Sequence variation in a minibinder against NAD(P)H-dependent oxidoreductase subunit E

The binder covered a surface of NAD(P)H-dependent oxidoreductase subunit E, from an Erysipelotrichaceae bacterium, where a loop bearing phenylalanine and leucine ran between helices of mixed polar and nonpolar character. All structures and outcomes described here came from computation, and no affinity was measured.

Target sequence: MNDEERSLLIKLITSYEDDFLGVDQTSLLACLKDIQATFGLIPEEALSLMSTQLKTSPAILRGLILRSPSLRTETKVHTITLCNGERCSNRGSEAFIRSVEKALGISVGSKTKDGRFELKTQRCLHRCEFGINVNIDASEHTQMTLEKLLSELKKI

Starting 78-residue binder: SHMEEEARRFLRSKGASEREIEEFLRKLRALEELAERVKRGEISMEELRQAVRRVLFSWIEYMAMKMVLKRLIEMAKQ

Predicted structure:
């Protein structure tokens, strides 16, 4: 989304920062409806901006959207890159990869059913000495566990 | 009132039924009476705020109220 569209989105969300009416799930839904009427769908950035400005979370907003059949979101695929090199294998990366596949219900090279995540492997992430390493898009994570990974995915 | 007519027009444009429109207008008229009581010093602006928050159950009601809110507050302050 360009800077003009972002500015319009921020201004629209700001109008829902009403101290008199307050912010609750009804106001959040109204804001989502307003965004969709303005942009044709709910841009991915709207969830992060609303979370920041209206002091809520992407998970709450996605729950409201899921319960509202008329609302449509922009679908972005987030790439999870797991290390499968020999040095990482000596630190348990193969077992970690299997546990991620099981938790997400997909194989490496596939996307989750909701289309939001895809799994890839890479031979070296250049951080093998820091334990099990994972990239979530461009974000680099070391000493990763399944529990930490799943927690990070809920934030987006 | 102009406030009620504006709310009615908005709600129709969003596809609200006549029953839903009349239900909201009953709420709005009750709030207008509370605004007059605030003006007379019988109740506080905070009491009006809580009354407004208690009656909004849907996103369409929230949007309708948002549209007329400034006038309702001004009525209470005059």
């Amino acid at each position: 989304m360009n800077d003009e569209e972002r500015s319009l989105l921020i201004k629209l969300i700001t109008s829902y920062e009403d101290d008199f009416l307050g912010v609750d799930q009804t106001s959040l839904l109204a804001c989502l409806k307003d965004i969709q009427a303005t942009f044709g769908l709910i841009p991915e950035e709207a969830l992060s901006l609303m979370s920041t400005q209206l002091k809520t979370s992407p998970a709450i907003l996605r729950g409201l959207i899921l319960r509202s059949p008329s609302l449509r979101t922009e679908t972005k695929v987030h790439t999870i890159t797991l290390c499968n090199g020999e040095r990482c294998s000596n630190r348990g990366s193969e077992a970690f990869i299997r546990s991620v596949e099981k938790a997400l219900g997909i194989s490496v090279g596939s996307k989750t059913k909701d289309g939001r995540f895809e799994l890839k492997t890479q031979r070296c992430l250049h951080r093998c000495e820091f334990g099990i390493n994972v990239n979530i898009d461009a974000s680099e994570h070391t000493q990763m566990t399944l529990e930490k990974l799943l927690s990070e995915l809920k934030k987006i | 009132s102009h406030m009620e007519e504006e709310a009615r027009r908005f709600l129709r444009s969003k596809g609200a039924s006549e029953r839903e429109i009349e239900e909201f207008l009953r709420k709005l008229r009750a709030l207008e009476e509370l605004a007059e009581r605030v003006k007379r010093g019988e109740i506080s602006m905070e009491e009006l705020r809580q009354a407004v928050r208690r009656v909004l159950f849907s996103w369409i009601e929230y949007m309708a109220m948002k549209m007329v809110l400034k006038r309702l507050i001004e009525m209470a302050k005059q």

The site spanned target residues Ser15 to Asp34, and the binder faced it with residues 45 to 73. The binder's third helix lay against the target loop, Asp19 to Gly22, while its fourth also reached the flanking helices. A script chose the binder mutations, applying each set to the best design so far, called the reference.

The first design changed Leu56 to Trp, Trp59 to Phe and Met63 to Pro. Leu56, in the binder's loop, had grazed target Leu21, while on the fourth helix Trp59 had covered Leu29, Ala30 and Lys33, and Met63 had met Ala30, Lys33 and Asp34. It ranked far worse, with no reliable binding mode. Proline, lacking a backbone amide hydrogen, may have disrupted the helix.

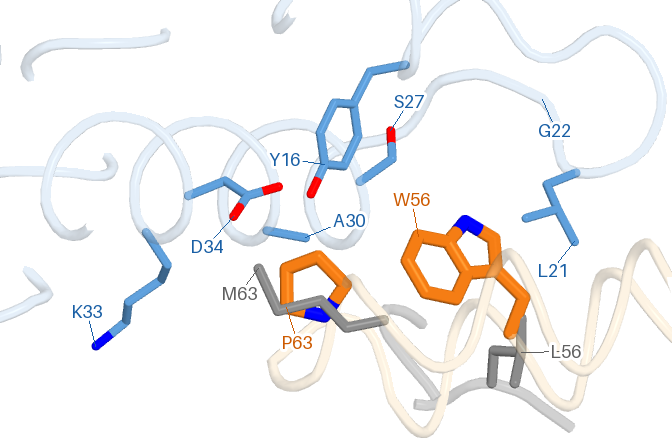
Met63 to Pro and Leu56 to Trp are overlaid on the earlier pose, with old side chains gray, new ones orange and target residues, including Leu21 and Ala30, blue. Dashes in these pictures mark polar contacts in a single prediction; a bond that most other predictions lack is treated as absent in the text.

Leu48 to Ile, on the third helix, was paired with Leu69 to Tyr, on the fourth. Both leucines had rested on target Phe20, and Leu69 also on Leu21. The modelled interaction became much weaker, and the binder's placement uncertain. Tyrosine may have crowded the target loop, or branched isoleucine unsettled the helix.

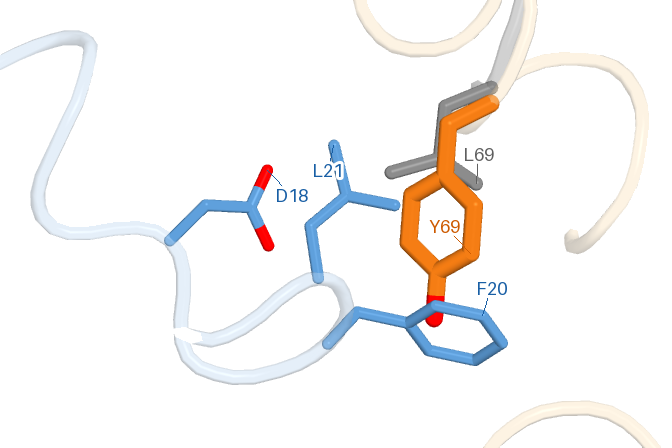
Leu69 to Tyr is overlaid on the earlier pose beside target Phe20 and Leu21.

Next came Arg49 to Ile and Ser58 to Thr. Arg49, on the third helix, had hydrogen-bonded to the target's Asp19 backbone and lain against Phe20, while loop residue Ser58 had brushed Thr26. The ranking fell sharply, and no dependable complex emerged, plausibly because an isoleucine side chain cannot donate that bond.

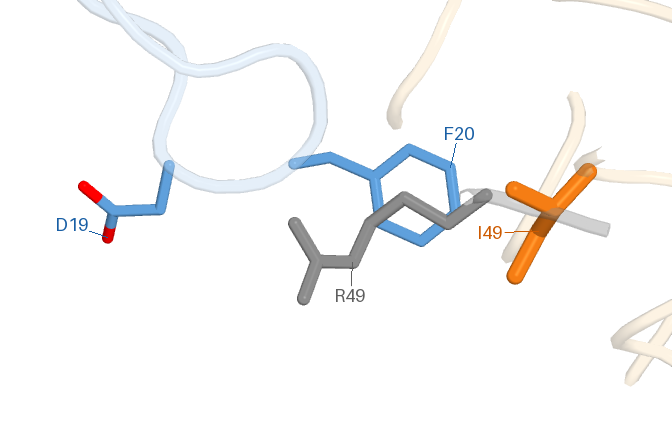
Arg49 to Ile is shown with target Asp19 and Phe20.

Ser58 to Arg and Met63 to Pro altered a marginal contact with target Thr26 and the packing around Ala30. This design ranked far worse and could not be placed with confidence. A proline-distorted helix was again a possible cause, though arginine's effect was not separated.

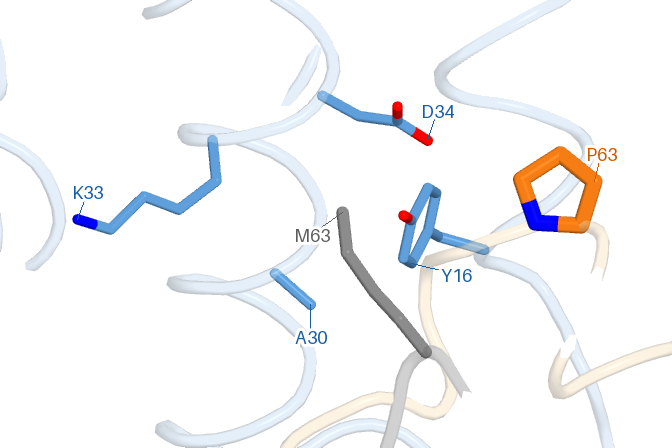
Met63 to Pro is superimposed on the earlier pose near target Ala30, Lys33 and Asp34.

Another design combined Leu56 to Ala, near target Leu21, with Tyr62 to Met and Lys66 to Tyr on the fourth helix. Tyr62 had contacted target Tyr16, Leu21, Ser27 and Ala30, while Lys66 had hydrogen-bonded to Ser15 and leaned on Tyr16. The modelled interaction weakened greatly, leaving its geometry unresolved. Flexible methionine may have been a poor substitute for a flat ring.

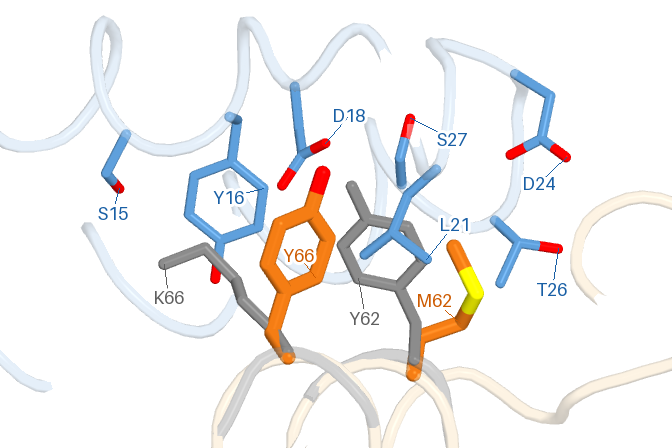
Tyr62 to Met and Lys66 to Tyr are overlaid on the earlier pose near target Ser15, Tyr16 and Leu21.

Phe57 to His was tried with Leu69 to Ser. Phe57, in the binder's loop, had skimmed target Thr26, and Leu69 had packed against Phe20 and Leu21. The design ranked better and became the reference, carrying both mutations forward. His57 stayed peripheral, and Ser69 only grazed the leucine's former partners. Binder Lys66 gained contact with target Leu21, while binder Met45 lost its packing against Phe20. A smaller residue at position 69 may have let the helix settle differently, although His57 could also have contributed.

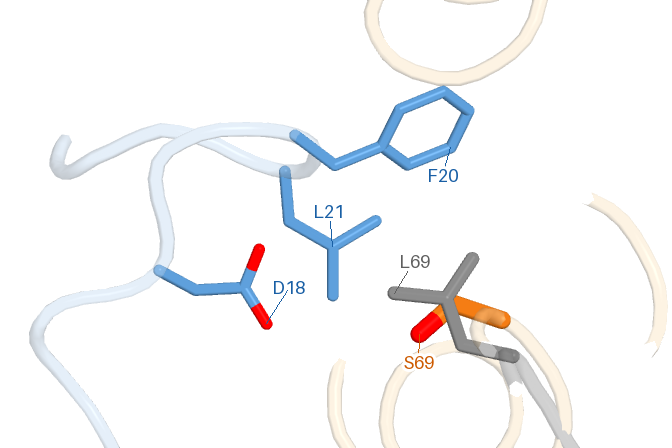
Leu69 to Ser is shown with target Asp18, Phe20 and Leu21.

Arg53 to Trp was then paired with Ser58 to Gln, near target Thr26. From the third helix, Arg53 had hydrogen-bonded to the target backbone at Asp19, Phe20 and Leu21. The pair ranked far worse, without a trustworthy pose. Tryptophan probably could not reproduce the bonds made by arginine's guanidinium group.

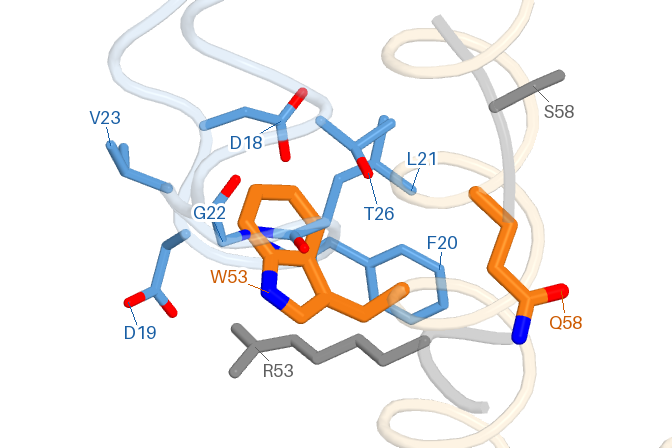
Arg53 to Trp and Ser58 to Gln are superimposed on the earlier pose near target Asp19, Phe20, Leu21 and Thr26.

The following design changed Leu48 to Tyr, Tyr62 to Thr and Ile73 to Val. Leu48 and fourth-helix Ile73 had touched target Phe20. In this reference, Tyr62 met Tyr16, Leu21, Thr26 and Ser27 and hydrogen-bonded to the Gly22 backbone. A much weaker modelled interaction followed, with no clear arrangement. Threonine and valine may have left gaps, or tyrosine crowded Phe20.

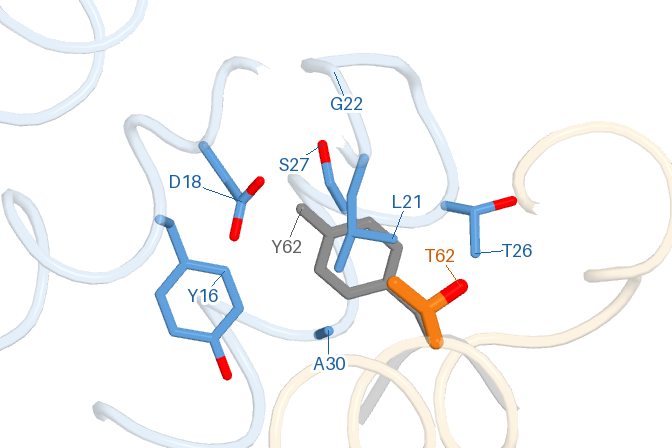
Tyr62 to Thr is overlaid on the earlier pose beside target Tyr16, Leu21 and Gly22.

Tyr62 to Trp and Lys66 to Gln replaced neighbours that had both contacted target Tyr16 and Leu21. The result ranked far worse, and its contacts could not be assigned. The larger ring may not have fitted, or glutamine may have lacked lysine's reach toward target Ser15.

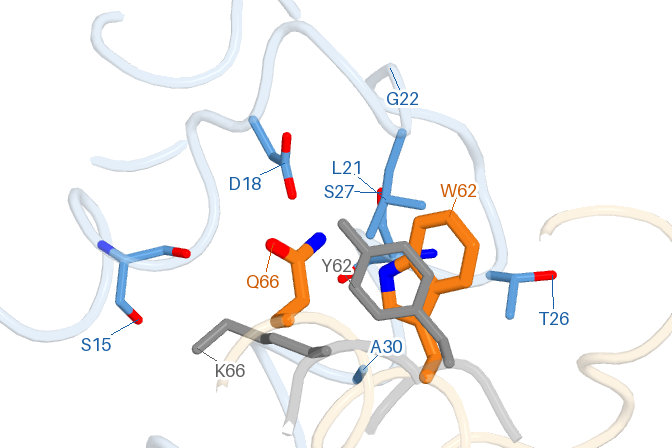
Tyr62 to Trp and Lys66 to Gln appear with target Ser15, Leu21 and Ser27.

Leu48 to Val, Trp59 to Met and Met63 to Tyr came together. Leu48 had touched target Phe20, Trp59 the Leu29, Ala30 and Lys33 patch, and Met63 Ala30 and Asp34. The modelled interaction grew far weaker, with no settled pose. Losing tryptophan's broad face was one plausible cause.

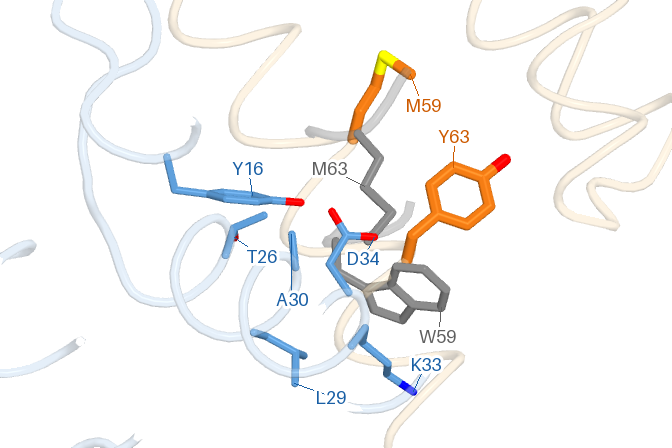
Trp59 to Met and Met63 to Tyr are overlaid on the earlier pose near target Leu29, Ala30 and Lys33.

Val52 to Phe and Met63 to Lys altered a third-helix contact with target Phe20 and the packing against Ala30 and Asp34. The design ranked far below the reference and lacked a credible placement. Phenylalanine may have been too bulky, and lysine's charge may have suited nonpolar Ala30 poorly, despite the nearby aspartate.

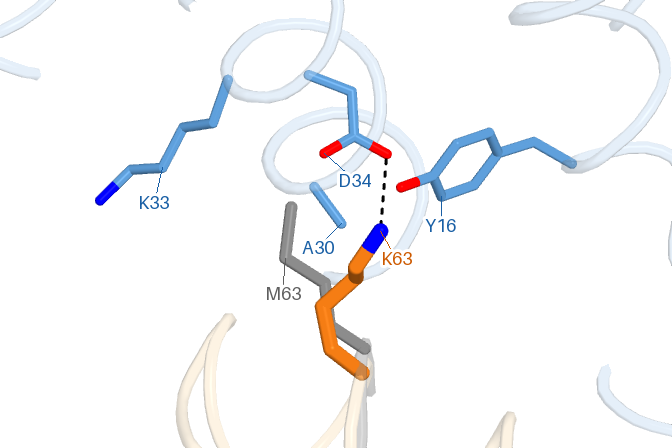
Met63 to Lys is shown with target Ala30, Lys33 and Asp34.

Trp59 to Gln accompanied Lys66 to Trp. Trp59 had covered the target's Leu29 patch, and Lys66 had lain along Ser15, Tyr16 and Leu21. The modelled interaction weakened markedly, and the complex was poorly defined. Glutamine probably offered too little nonpolar surface, while tryptophan may have overfilled lysine's place.

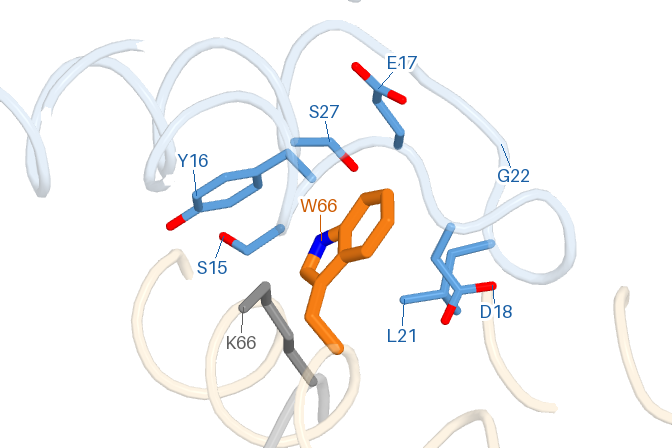
Lys66 to Trp appears beside target Ser15, Tyr16 and Leu21.

Tyr62 to Arg and Ile73 to Ser replaced the ring beside target Leu21 and an aliphatic contact with Phe20. This combination ranked far worse, yielding no reliable interface. Both polar replacements plausibly sacrificed hydrophobic packing.

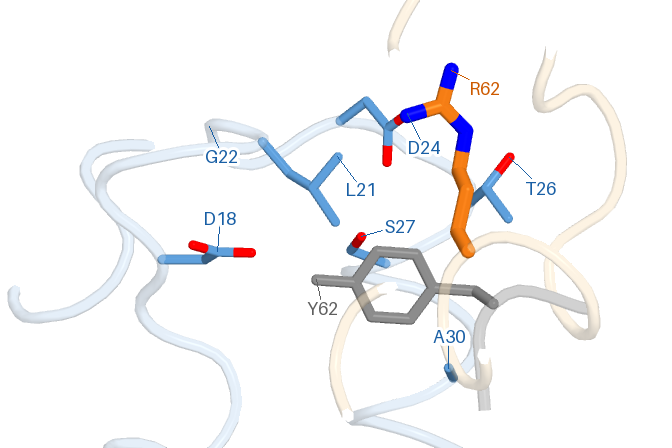
Tyr62 to Arg is shown with target Leu21, Gly22 and Ser27.

Arg53 to Leu and Lys66 to Val exchanged residues that had hydrogen-bonded to the target's loop backbone and Ser15, respectively. The modelled interaction was much weaker and its orientation uncertain. Neither shorter side chain could donate a hydrogen bond, which may have explained the loss.

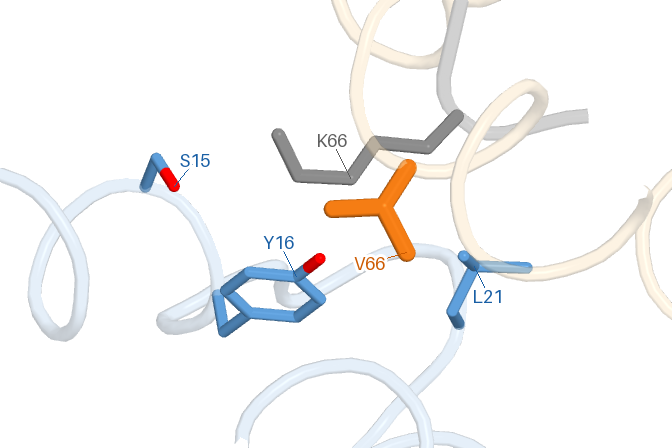
Lys66 to Val appears with target Ser15, Tyr16 and Leu21.

Met45 to Phe, Ser58 to His and Tyr62 to Phe were made together. Third-helix Met45 had only brushed target Phe20, as Ser58 had Thr26, while Tyr62 had packed around Leu21 and bonded to Gly22. The modelled interaction became stronger, and all three mutations entered the reference. Phe45 now packed against target Phe20, as did binder Ser69, while His58 remained marginal. Phe62 lost the Gly22 bond but kept the ring's contacts and added Ala30. Better nonpolar packing may have outweighed the lost bond, though no mutation could be credited alone.

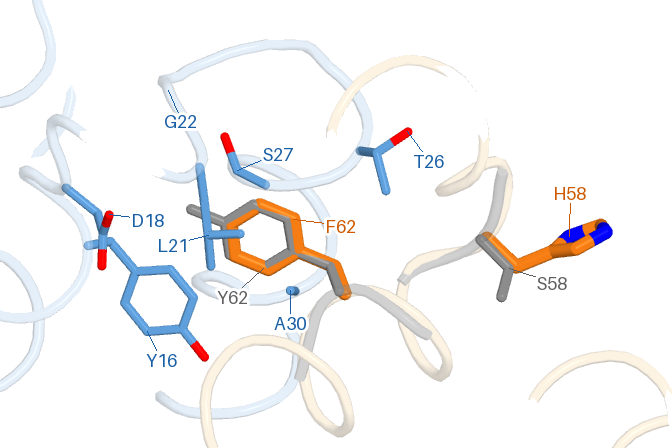
Tyr62 to Phe and Ser58 to His are shown with target Tyr16, Leu21, Thr26 and Ala30.

Arg49 to Ala was combined with Leu56 to Gly. Arg49 had engaged the target's Asp19 backbone and Phe20, and Leu56 had lightly touched Leu21 and Thr26. The design ranked far worse, with no convincing pose. Losing arginine's hydrogen bond was again a likely factor, and glycine may have loosened the binder's loop.

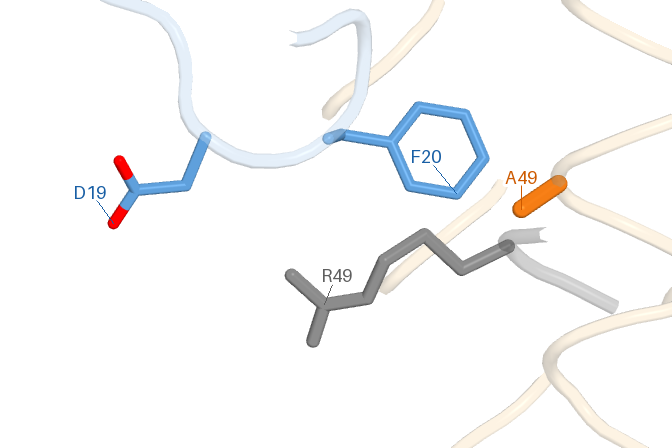
Arg49 to Ala appears beside target Asp19 and Phe20.

Leu48 to Lys and Trp59 to Glu changed residues lying against target Phe20 and the Leu29, Ala30 and Lys33 patch, respectively. The modelled interaction became far weaker, and no pose could be trusted. Burying charges against largely nonpolar surfaces was probably costly, even with target Lys33 near the glutamate.

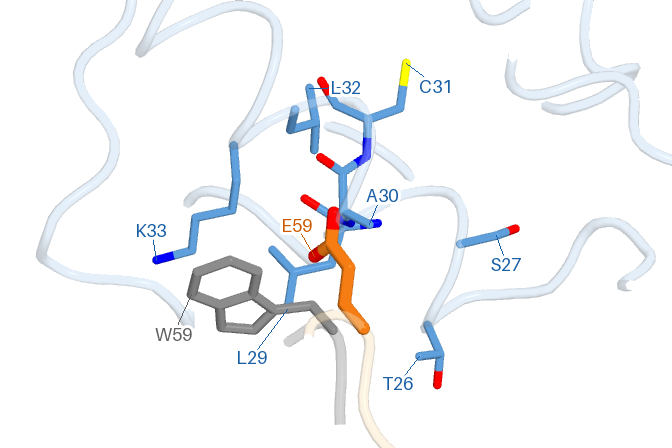
Trp59 to Glu is superimposed on the earlier pose near target Leu29, Ala30 and Lys33.

The best design overall carried Met45 to Phe, Phe57 to His, Ser58 to His, Tyr62 to Phe and Leu69 to Ser. It ranked far better than the start and had a confidently predicted interface.

Its sequence was: SHMEEEARRFLRSKGASEREIEEFLRKLRALEELAERVKRGEISFEELRQAVRRVLHHWIEFMAMKMVSKRLIEMAKQ

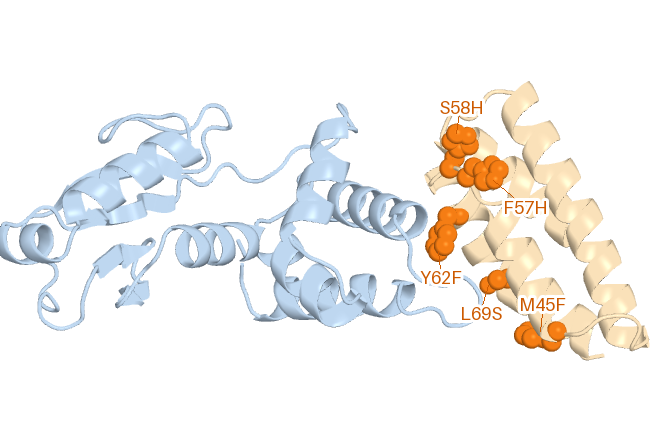
The whole final complex is shown with the target pale blue, the binder pale orange and side chains differing from the start as orange spheres.

The predictions favored a binder that surrounded target Phe20 with nonpolar side chains, here Phe45, Leu48, Val52 and Ile73, alongside a small residue at position 69. They favored arginines at 49 and 53 to bond with the target loop's backbone. On the fourth helix, the preferred set was a broad tryptophan at 59, flexible methionine at 63 over target Ala30, a six-membered aromatic ring at 62 and a long lysine at 66, which packed against target Ser15, Tyr16 and Leu21 without its earlier hydrogen bond. Because mutations always came in groups, these preferences remained inferences. The predictions argued against proline in the fourth helix, added bulk at 48, 52 or 69, new charges on the nonpolar contacts, and replacement of either arginine.